# Nanobody replacements at a helical face of FliS

The target was FliS, a flagellar secretion chaperone from Oceanospirillum.

Target sequence: MRKALQQYQSVNLESDIESASPYRITQMLLEGCLRFMKQARFAIEKKDFEKKSHFISKSEAIVATLAASLDRDISPELSDNLARLYDFAIDRMISASLNMDIAALDEAIEIMTEIKTGWDAIPSDEIAKASAIRASKNV

Starting nanobody: QVQLQESGGGLVQAGGSLRLSCAASGSGPIYRREGWYRQAPGKQRELVAVIKIFGKEYADSVKGRFTISRDNAKNTVYLQMDSLRPEDTAVYYCNAKDFKKGKKDYWGQGTQVTVSS

Folding the sequences together gives this model.
Amino acid sequence: MRKALQQYQSVNLESDIESASPYRITQMLLEGCLRFMKQARFAIEKKDFEKKSHFISKSEAIVATLAASLDRDISPELSDNLARLYDFAIDRMISASLNMDIAALDEAIEIMTEIKTGWDAIPSDEIAKASAIRASKNV
Amino acid sequence: QVQLQESGGGLVQAGGSLRLSCAASGSGPIYRREGWYRQAPGKQRELVAVIKIFGKEYADSVKGRFTISRDNAKNTVYLQMDSLRPEDTAVYYCNAKDFKKGKKDYWGQGTQVTVSS
């Protein structure tokens, strides 16, 4: 739990979210990614190539941000596992976009859903402990 | 099509150590969960240890004695078993659950661990 929270301490978002915690910023990225992937799924069903490309591109950008935010020094094992999951999700999204392949997109959705479910389940006392540690390191 | 192959079982004296390995075939499949189960004679198969995305879980009976780990380069999951007791005697199975919708769990064939007193 604590190592997962530390993995994303350097998550960077646009300035209009400047006061949100790293935990909440990561949570918002995961929420947004899933929302865009589901919109892409709907676009594939309707054969709307422009919307499909738009939403997959937005989803990929979020996954790339999450992957770039990994800090291997915190937990090499967790970082390597998350990196592999993000790489696989991106591969599945690319395949879905190229082939209008809902099944490939559903695999990516399942991966990101599992990651979000695990993130959301982090206990509030662990989140508070991580925030306190981060604040003490900044002093 | 995915094959899981356990190794490292055997006979060991109480207090001893063993390391089980579970190698997955092919180029690194991605799993949502990987773990070890065991089944003693006359008992139901029970969870020993599992790796999840954000943590590890252990049965209460093995906490502090067993350690699960993954080597991604080798596509191998390990179970390090220390301070073994006769009650750890069982067939140990590795298990993986992938992300594909509708796919069942993958299981290895099992490896026997016998702990003598």
């Amino acid at each position: 739990m604590r190592k997962a929270l530390q993995q994303y301490q350097s998550v960077n978002l646009e300035s209009d979210i400047e006061s949100a915690s790293p935990y909440r910023i990561t949570q918002m990225l995961l929420e947004g990614c899933l929302r865009f992937m589901k919109q892409a799924r709907f676009a594939i069903e309707k054969k709307d190539f422009e919307k499909k490309s738009h939403f997959i591109s937005k989803s990929e950008a979020i996954v790339a941000t999450l992957a770039a935010s990994l800090d291997r020094d915190i937990s090499p094992e967790l970082s390597d596992n998350l990196a592999r999951l993000y790489d696989f999700a991106i591969d599945r999204m690319i395949s879905a976009s190229l082939n209008m392949d809902i099944a490939a997109l559903d695999e990516a959705i399942e991966i990101m859903t599992e990651i979000k479910t695990g993130w959301d389940a982090i206990p509030s006392d662990e989140i508070a402990k991580a925030s306190a540690i981060r604040a003490s390191k900044n002093v | 099509q995915v094959q899981l192959q356990e190794s490292g079982g055997g006979l060991v004296q109480a207090g001893g150590s063993l390391r089980l390995s579970c190698a997955a075939s092919g180029s690194g499949p991605i799993y949502r969960r990987e773990g070890w189960y065991r089944q003693a004679p006359g008992k139901q198969r029970e969870l020993v240890a599992v790796i999840k995305i954000f943590g590890k879980e252990y049965a209460d009976s093995v906490k502090g004695r067993f350690t699960i780990s993954r080597d991604n380069a080798k596509n191998t999951v390990y179970l390090q078993m220390d301070s073994l007791r006769p009650e750890d005697t069982a067939v140990y199975y590795c298990n993986a659950k992938d992300f594909k919708k509708g796919k069942k769990d993958y299981w290895g064939q099992g490896t026997q661990v016998t702990v003598s007193s």

The site lay on the target's helices, where L78, L82, L85, F88, I111, I115 and W119 formed a hydrophobic surface bordered by charged residues, including E77, R84, E110 and E114. Numbering runs sequentially along each chain, not by an antibody scheme.

All structures were modelled, and every verdict on binding is a prediction from those models, not a measurement. Each mutant was built on the best design so far, the incumbent, and compared with it.

## R32->F

It would seem that R32->F left predicted affinity for the target higher. In CDR1, arginine had formed salt bridges with target E110 and E114, whereas phenylalanine only lay against E114. Binder K103 took over the bridges, so the loop probably gained a nonpolar surface without leaving those acids unpaired. This mutant became the incumbent.

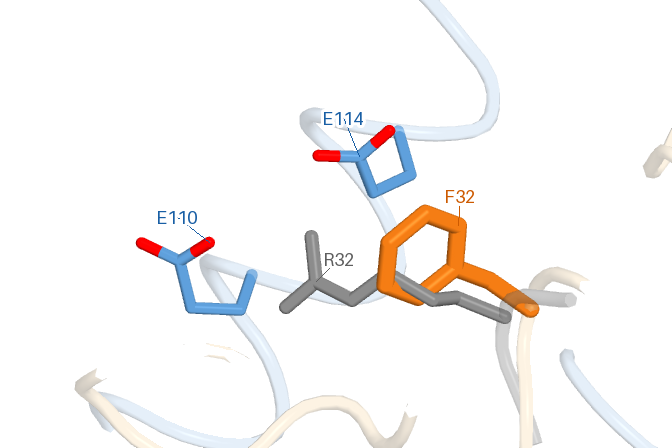
R32->F is shown by target E110 and E114, with the old side chain gray, the new one orange and target residues blue. Dashes in these pictures mark polar contacts in a single prediction; only those that persist from model to model count as bonds in the text.

## F54->M/F99->L

One would expect the F54->M/F99->L mutant to bind more weakly than the incumbent. In CDR2, methionine kept target I115, G118 and W119 but lost A4 and L82. In CDR3, leucine kept target E110 and I111 but lost L85 and E114. Either loss of ring packing could have been responsible, and neither replacement was kept.

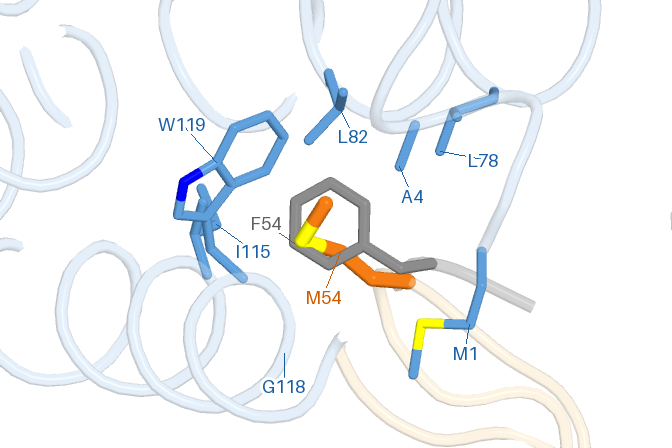
F54->M is shown with target M1, A4, L78, L82, I115, G118 and W119.

## Y31->S/F99->A

When Y31->S/F99->A was introduced, the predicted complex was tighter. The CDR1 tyrosine had only grazed target R84 and L85, while serine made a backbone hydrogen bond to R84. A99 gave up target L85 and E114 but held E110 and I111, and binder I30 now reached I111. Less bulk may have let the loops settle, though neither replacement could be credited alone. Both were carried forward.

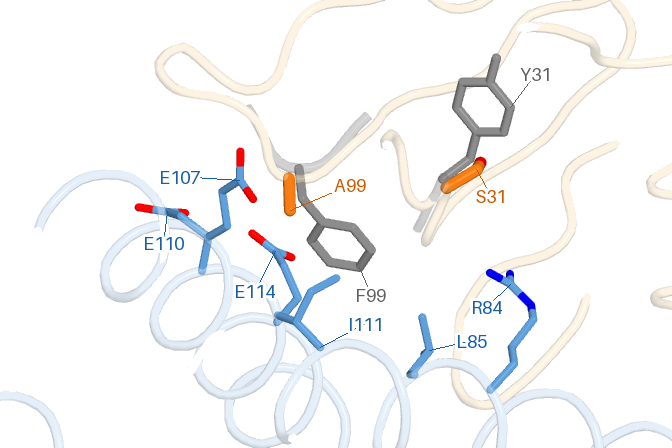
Y31->S/F99->A is shown with target R84, L85, E107, E110, I111 and E114.

## F54->L/A99->F

F54->L/A99->F appeared to leave predicted affinity much lower. Leucine retained target L82, G118 and W119 but lost A4, L78 and I115, suggesting that it filled this hydrophobic patch poorly. The restored F99 regained target L85 and E114, while binder I30 lost I111. The incumbent stood.

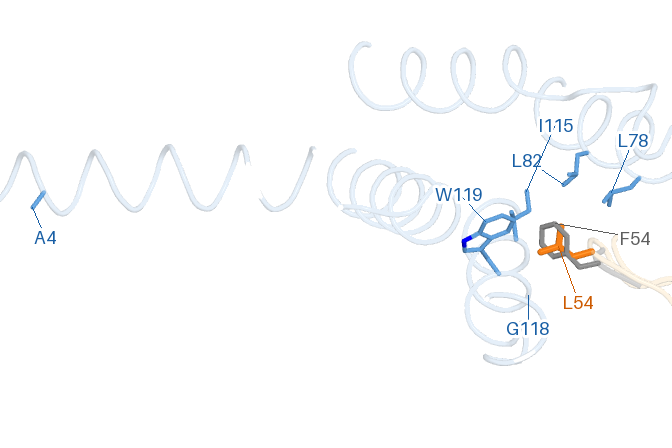
F54->L is shown with target A4, L78, L82, I115, G118 and W119.

## F32->R/F54->L

The F32->R/F54->L mutant would be expected to bind far more weakly than the incumbent. It removed one ring from target I111 and E114 and another from the patch around W119. The model could not place this nanobody reliably, so there were no new contacts to interpret, and it was dropped.

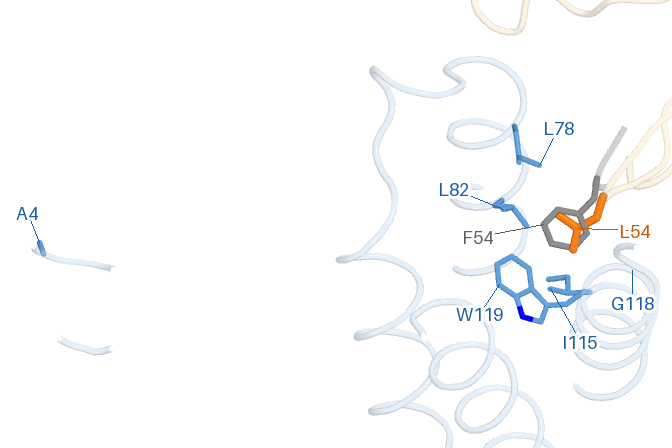
F54->L is shown among target A4, L78, L82, I115, G118 and W119.

## K103->I

With K103->I, the predicted complex was about as tight as before. The CDR3 salt bridge to target E114 gave way to packing against F88, E107, E110 and I111, plus a backbone hydrogen bond to E107. The pose shifted: binder K97 paired with target E110, but binder I30 lost F88 and I111, and S31 lost its bond to R84. Gains and losses apparently cancelled, and K103 stayed.

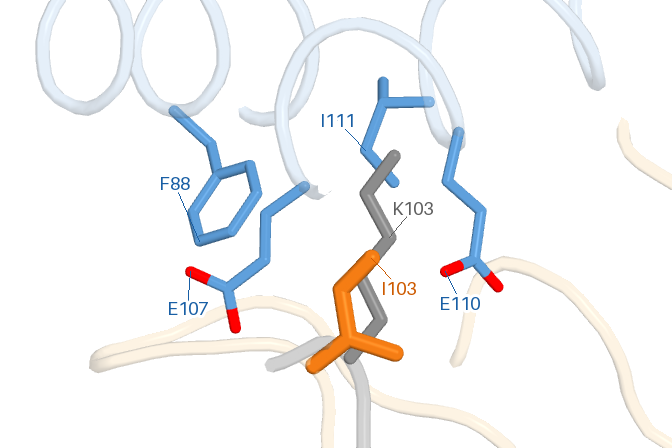
K103->I is shown with target F88, E107, E110 and I111, the old binder laid onto the new pose.

## I30->L/I53->D

It would seem that I30->L/I53->D left predicted affinity far lower. I30 had rested on target R84, L85, F88 and I111, and I53 of CDR2 on L85, E114 and I115. No trustworthy pose emerged. An aspartate among nonpolar residues and beside a glutamate was a plausible cause, though the leucine could have contributed. Both were discarded.

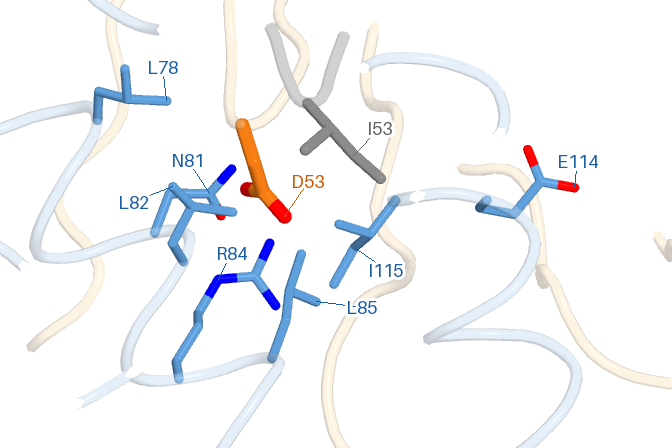
I53->D is shown on the earlier design's pose, with target L78, N81, L82, R84, L85, E114 and I115.

## I53->V/K56->T

One would expect I53->V/K56->T to bind much more weakly than the incumbent. The shorter valine kept target L85 and I115 but no longer reached E114. Threonine lost the CDR2 salt bridge to target E77 and found no stable partner, and binder I30 came off L85. Packing and charge pairing suffered together, and the incumbent remained.

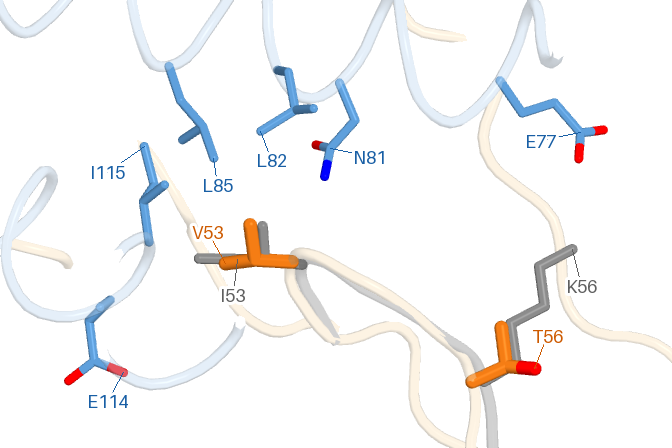
I53->V/K56->T is shown with target E77, N81, L82, L85, E114 and I115.

## I53->F/F54->W

When I53->F/F54->W was introduced, the predicted complex was far weaker. Both replacements enlarged side chains that had sat against the target's hydrophobic surface around I115. Crowding was a reasonable guess, but the pose was too uncertain to show it. Neither was kept.

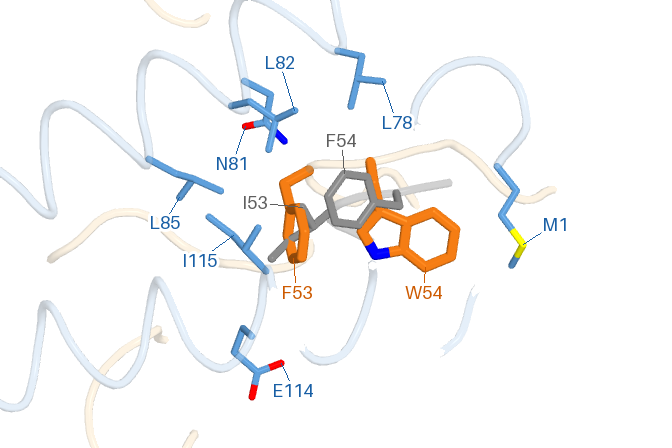
I53->F/F54->W is shown with target M1, L78, N81, L82, L85, E114 and I115.

## K103->Y

K103->Y seemed to leave predicted affinity much lower. The salt bridge to target E114 vanished, tyrosine made no lasting contact, and binder R70 lost a hydrogen bond to target N81. Isoleucine had given up the same bridge at no net cost, so the difference was probably that tyrosine found nothing in exchange. Lysine was retained.

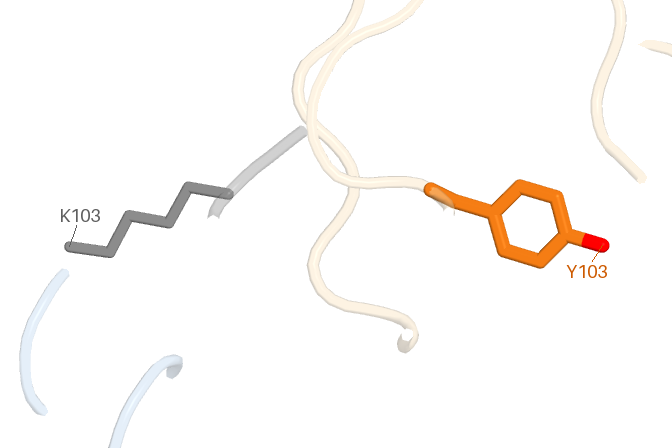
K103->Y is shown with the old binder laid onto the new pose and no target residue near enough to draw.

## K56->M

The K56->M mutant would be expected to bind more weakly than the incumbent. Methionine has a similar reach to lysine but no charge, and it neither paired with target E77 nor settled elsewhere. This lone replacement pointed to the value of the salt bridge, and K56 stayed.

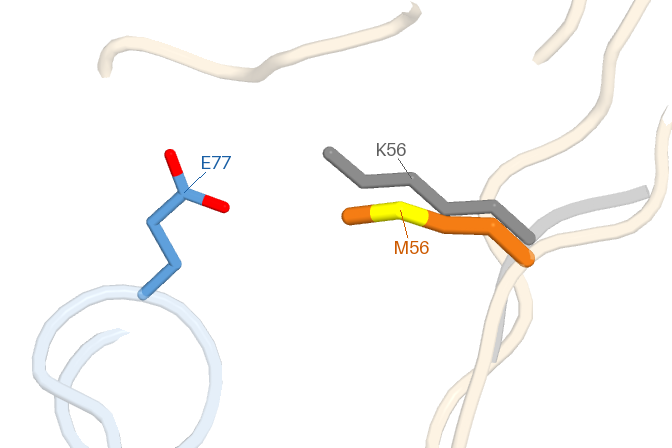
K56->M is shown beside target E77.

## I30->Y/F32->R

With I30->Y/F32->R, the predicted complex was far weaker. Tyrosine kept target R84 and F88 but lost the nonpolar L85 and I111. Arginine still lay against I111 and E114 and restored its salt bridges to target E110 and E114, yet these evidently did not offset the costs of the pair. The incumbent stood.

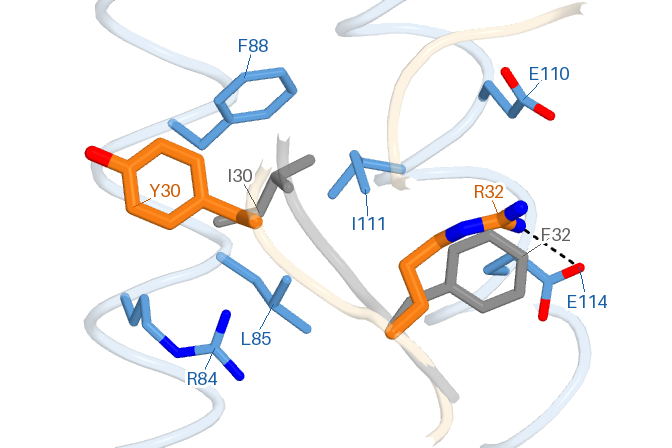
I30->Y/F32->R is shown with target R84, L85, F88, E110, I111 and E114.

## I30->V/G55->N

It would seem that I30->V/G55->N left predicted affinity higher. Valine kept all of isoleucine's partners, and asparagine in CDR2 touched target M1, where glycine had had no stable contact. Binder P29 gained target F88, and framework N72 gained packing and a hydrogen bond to the backbone of target D80, although binder R70 lost N81. The loops may have seated better, but the credit could not be divided. This mutant became the incumbent.

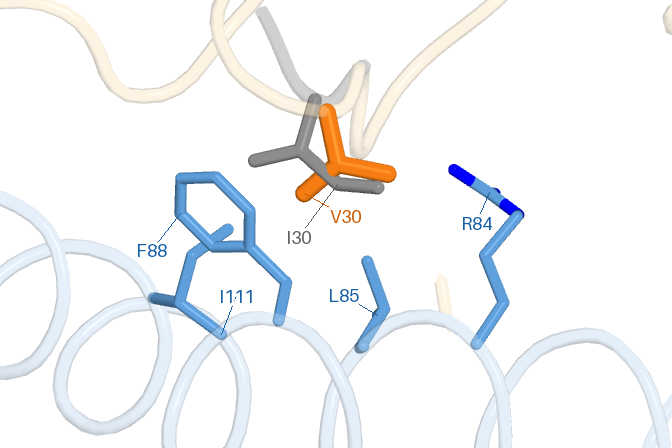
I30->V is shown with target R84, L85, F88 and I111.

## F54->L

One would expect the F54->L mutant to bind far more weakly than the incumbent. Leucine lost target A4 and I115. The effect spread to CDR1, where P29 left target F88 and V30 left R84 and L85. Made alone, this replacement suggested that the ring helped seat the whole nanobody, and F54 stayed.

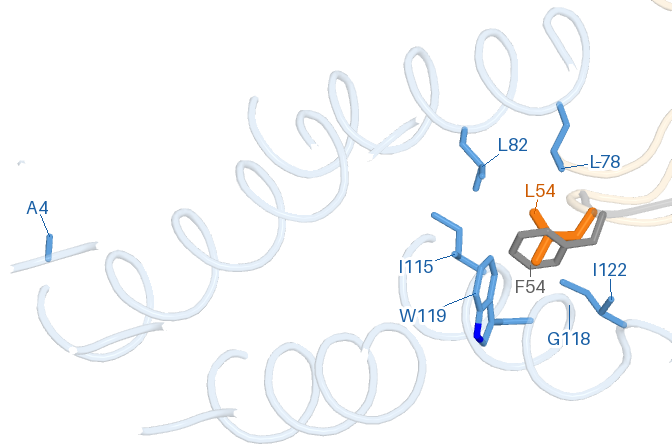
F54->L is shown with target A4, L78, L82, I115, G118, W119 and I122.

## G28->D/I53->L

When G28->D/I53->L was introduced, the predicted complex was much weaker. The CDR1 aspartate only brushed target R84, and leucine kept L85 and I115 but lost E114. Binder F32, F54 and K100 gained packing, while P29 lost target F88 and V30 lost F88 and I111. Either the loss of glycine's flexibility or leucine's different branching may have unsettled CDR1. Neither was kept.

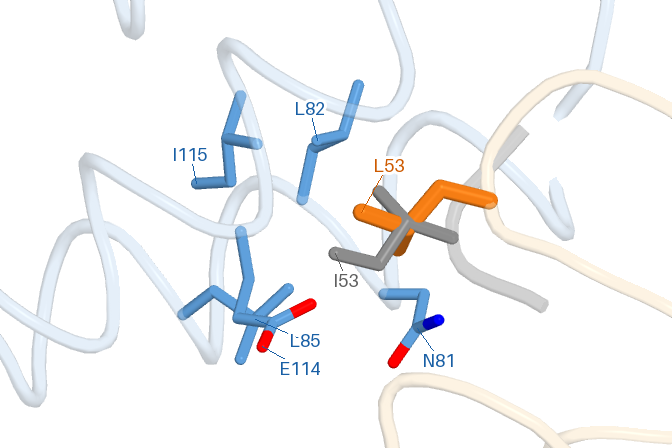
I53->L is shown with target N81, L82, L85, E114 and I115.

## The final design

The best design carried I30->V/Y31->S/R32->F/G55->N/F99->A. It had a confidently modelled interface and was predicted to bind far more tightly than the starting nanobody.

Final sequence: QVQLQESGGGLVQAGGSLRLSCAASGSGPVSFREGWYRQAPGKQRELVAVIKIFNKEYADSVKGRFTISRDNAKNTVYLQMDSLRPEDTAVYYCNAKDAKKGKKDYWGQGTQVTVSS

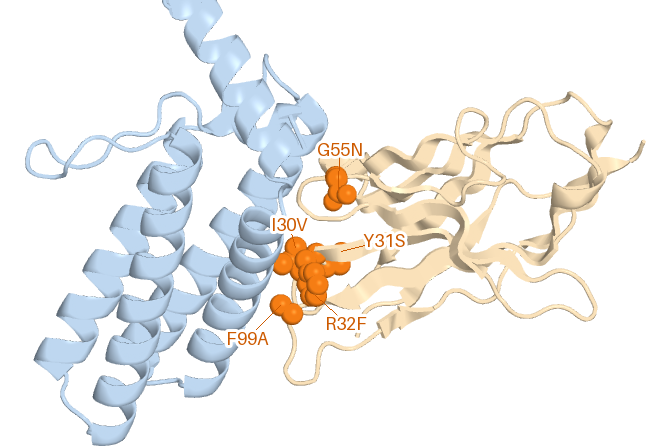
The final complex is shown with the target pale blue, the binder pale orange and side chains differing from the start as orange spheres.

## What FliS wants from a binder

The predictions favored a closely fitted hydrophobic center. Binder position 54 preferred phenylalanine against target A4, L82, I115, G118 and W119, and position 32 preferred phenylalanine to arginine beside E114. Compact, beta-branched side chains suited position 53, with isoleucine on target L85, E114 and I115, and position 30, with valine on R84, L85, F88 and I111. S31, A99 and N55 were also favored, but the evidence for these and for positions 30 and 53 came only from paired replacements.

At the acidic rim, the models favored binder K56 against target E77 and K103 against E110 and E114, although isoleucine at 103 did about as well in a shifted pose. They argued against leucine at 54, tyrosine at 103 and removing the charge at 56. Less directly, they argued against an acid at 53 and extra bulk at 30, 53 or 54.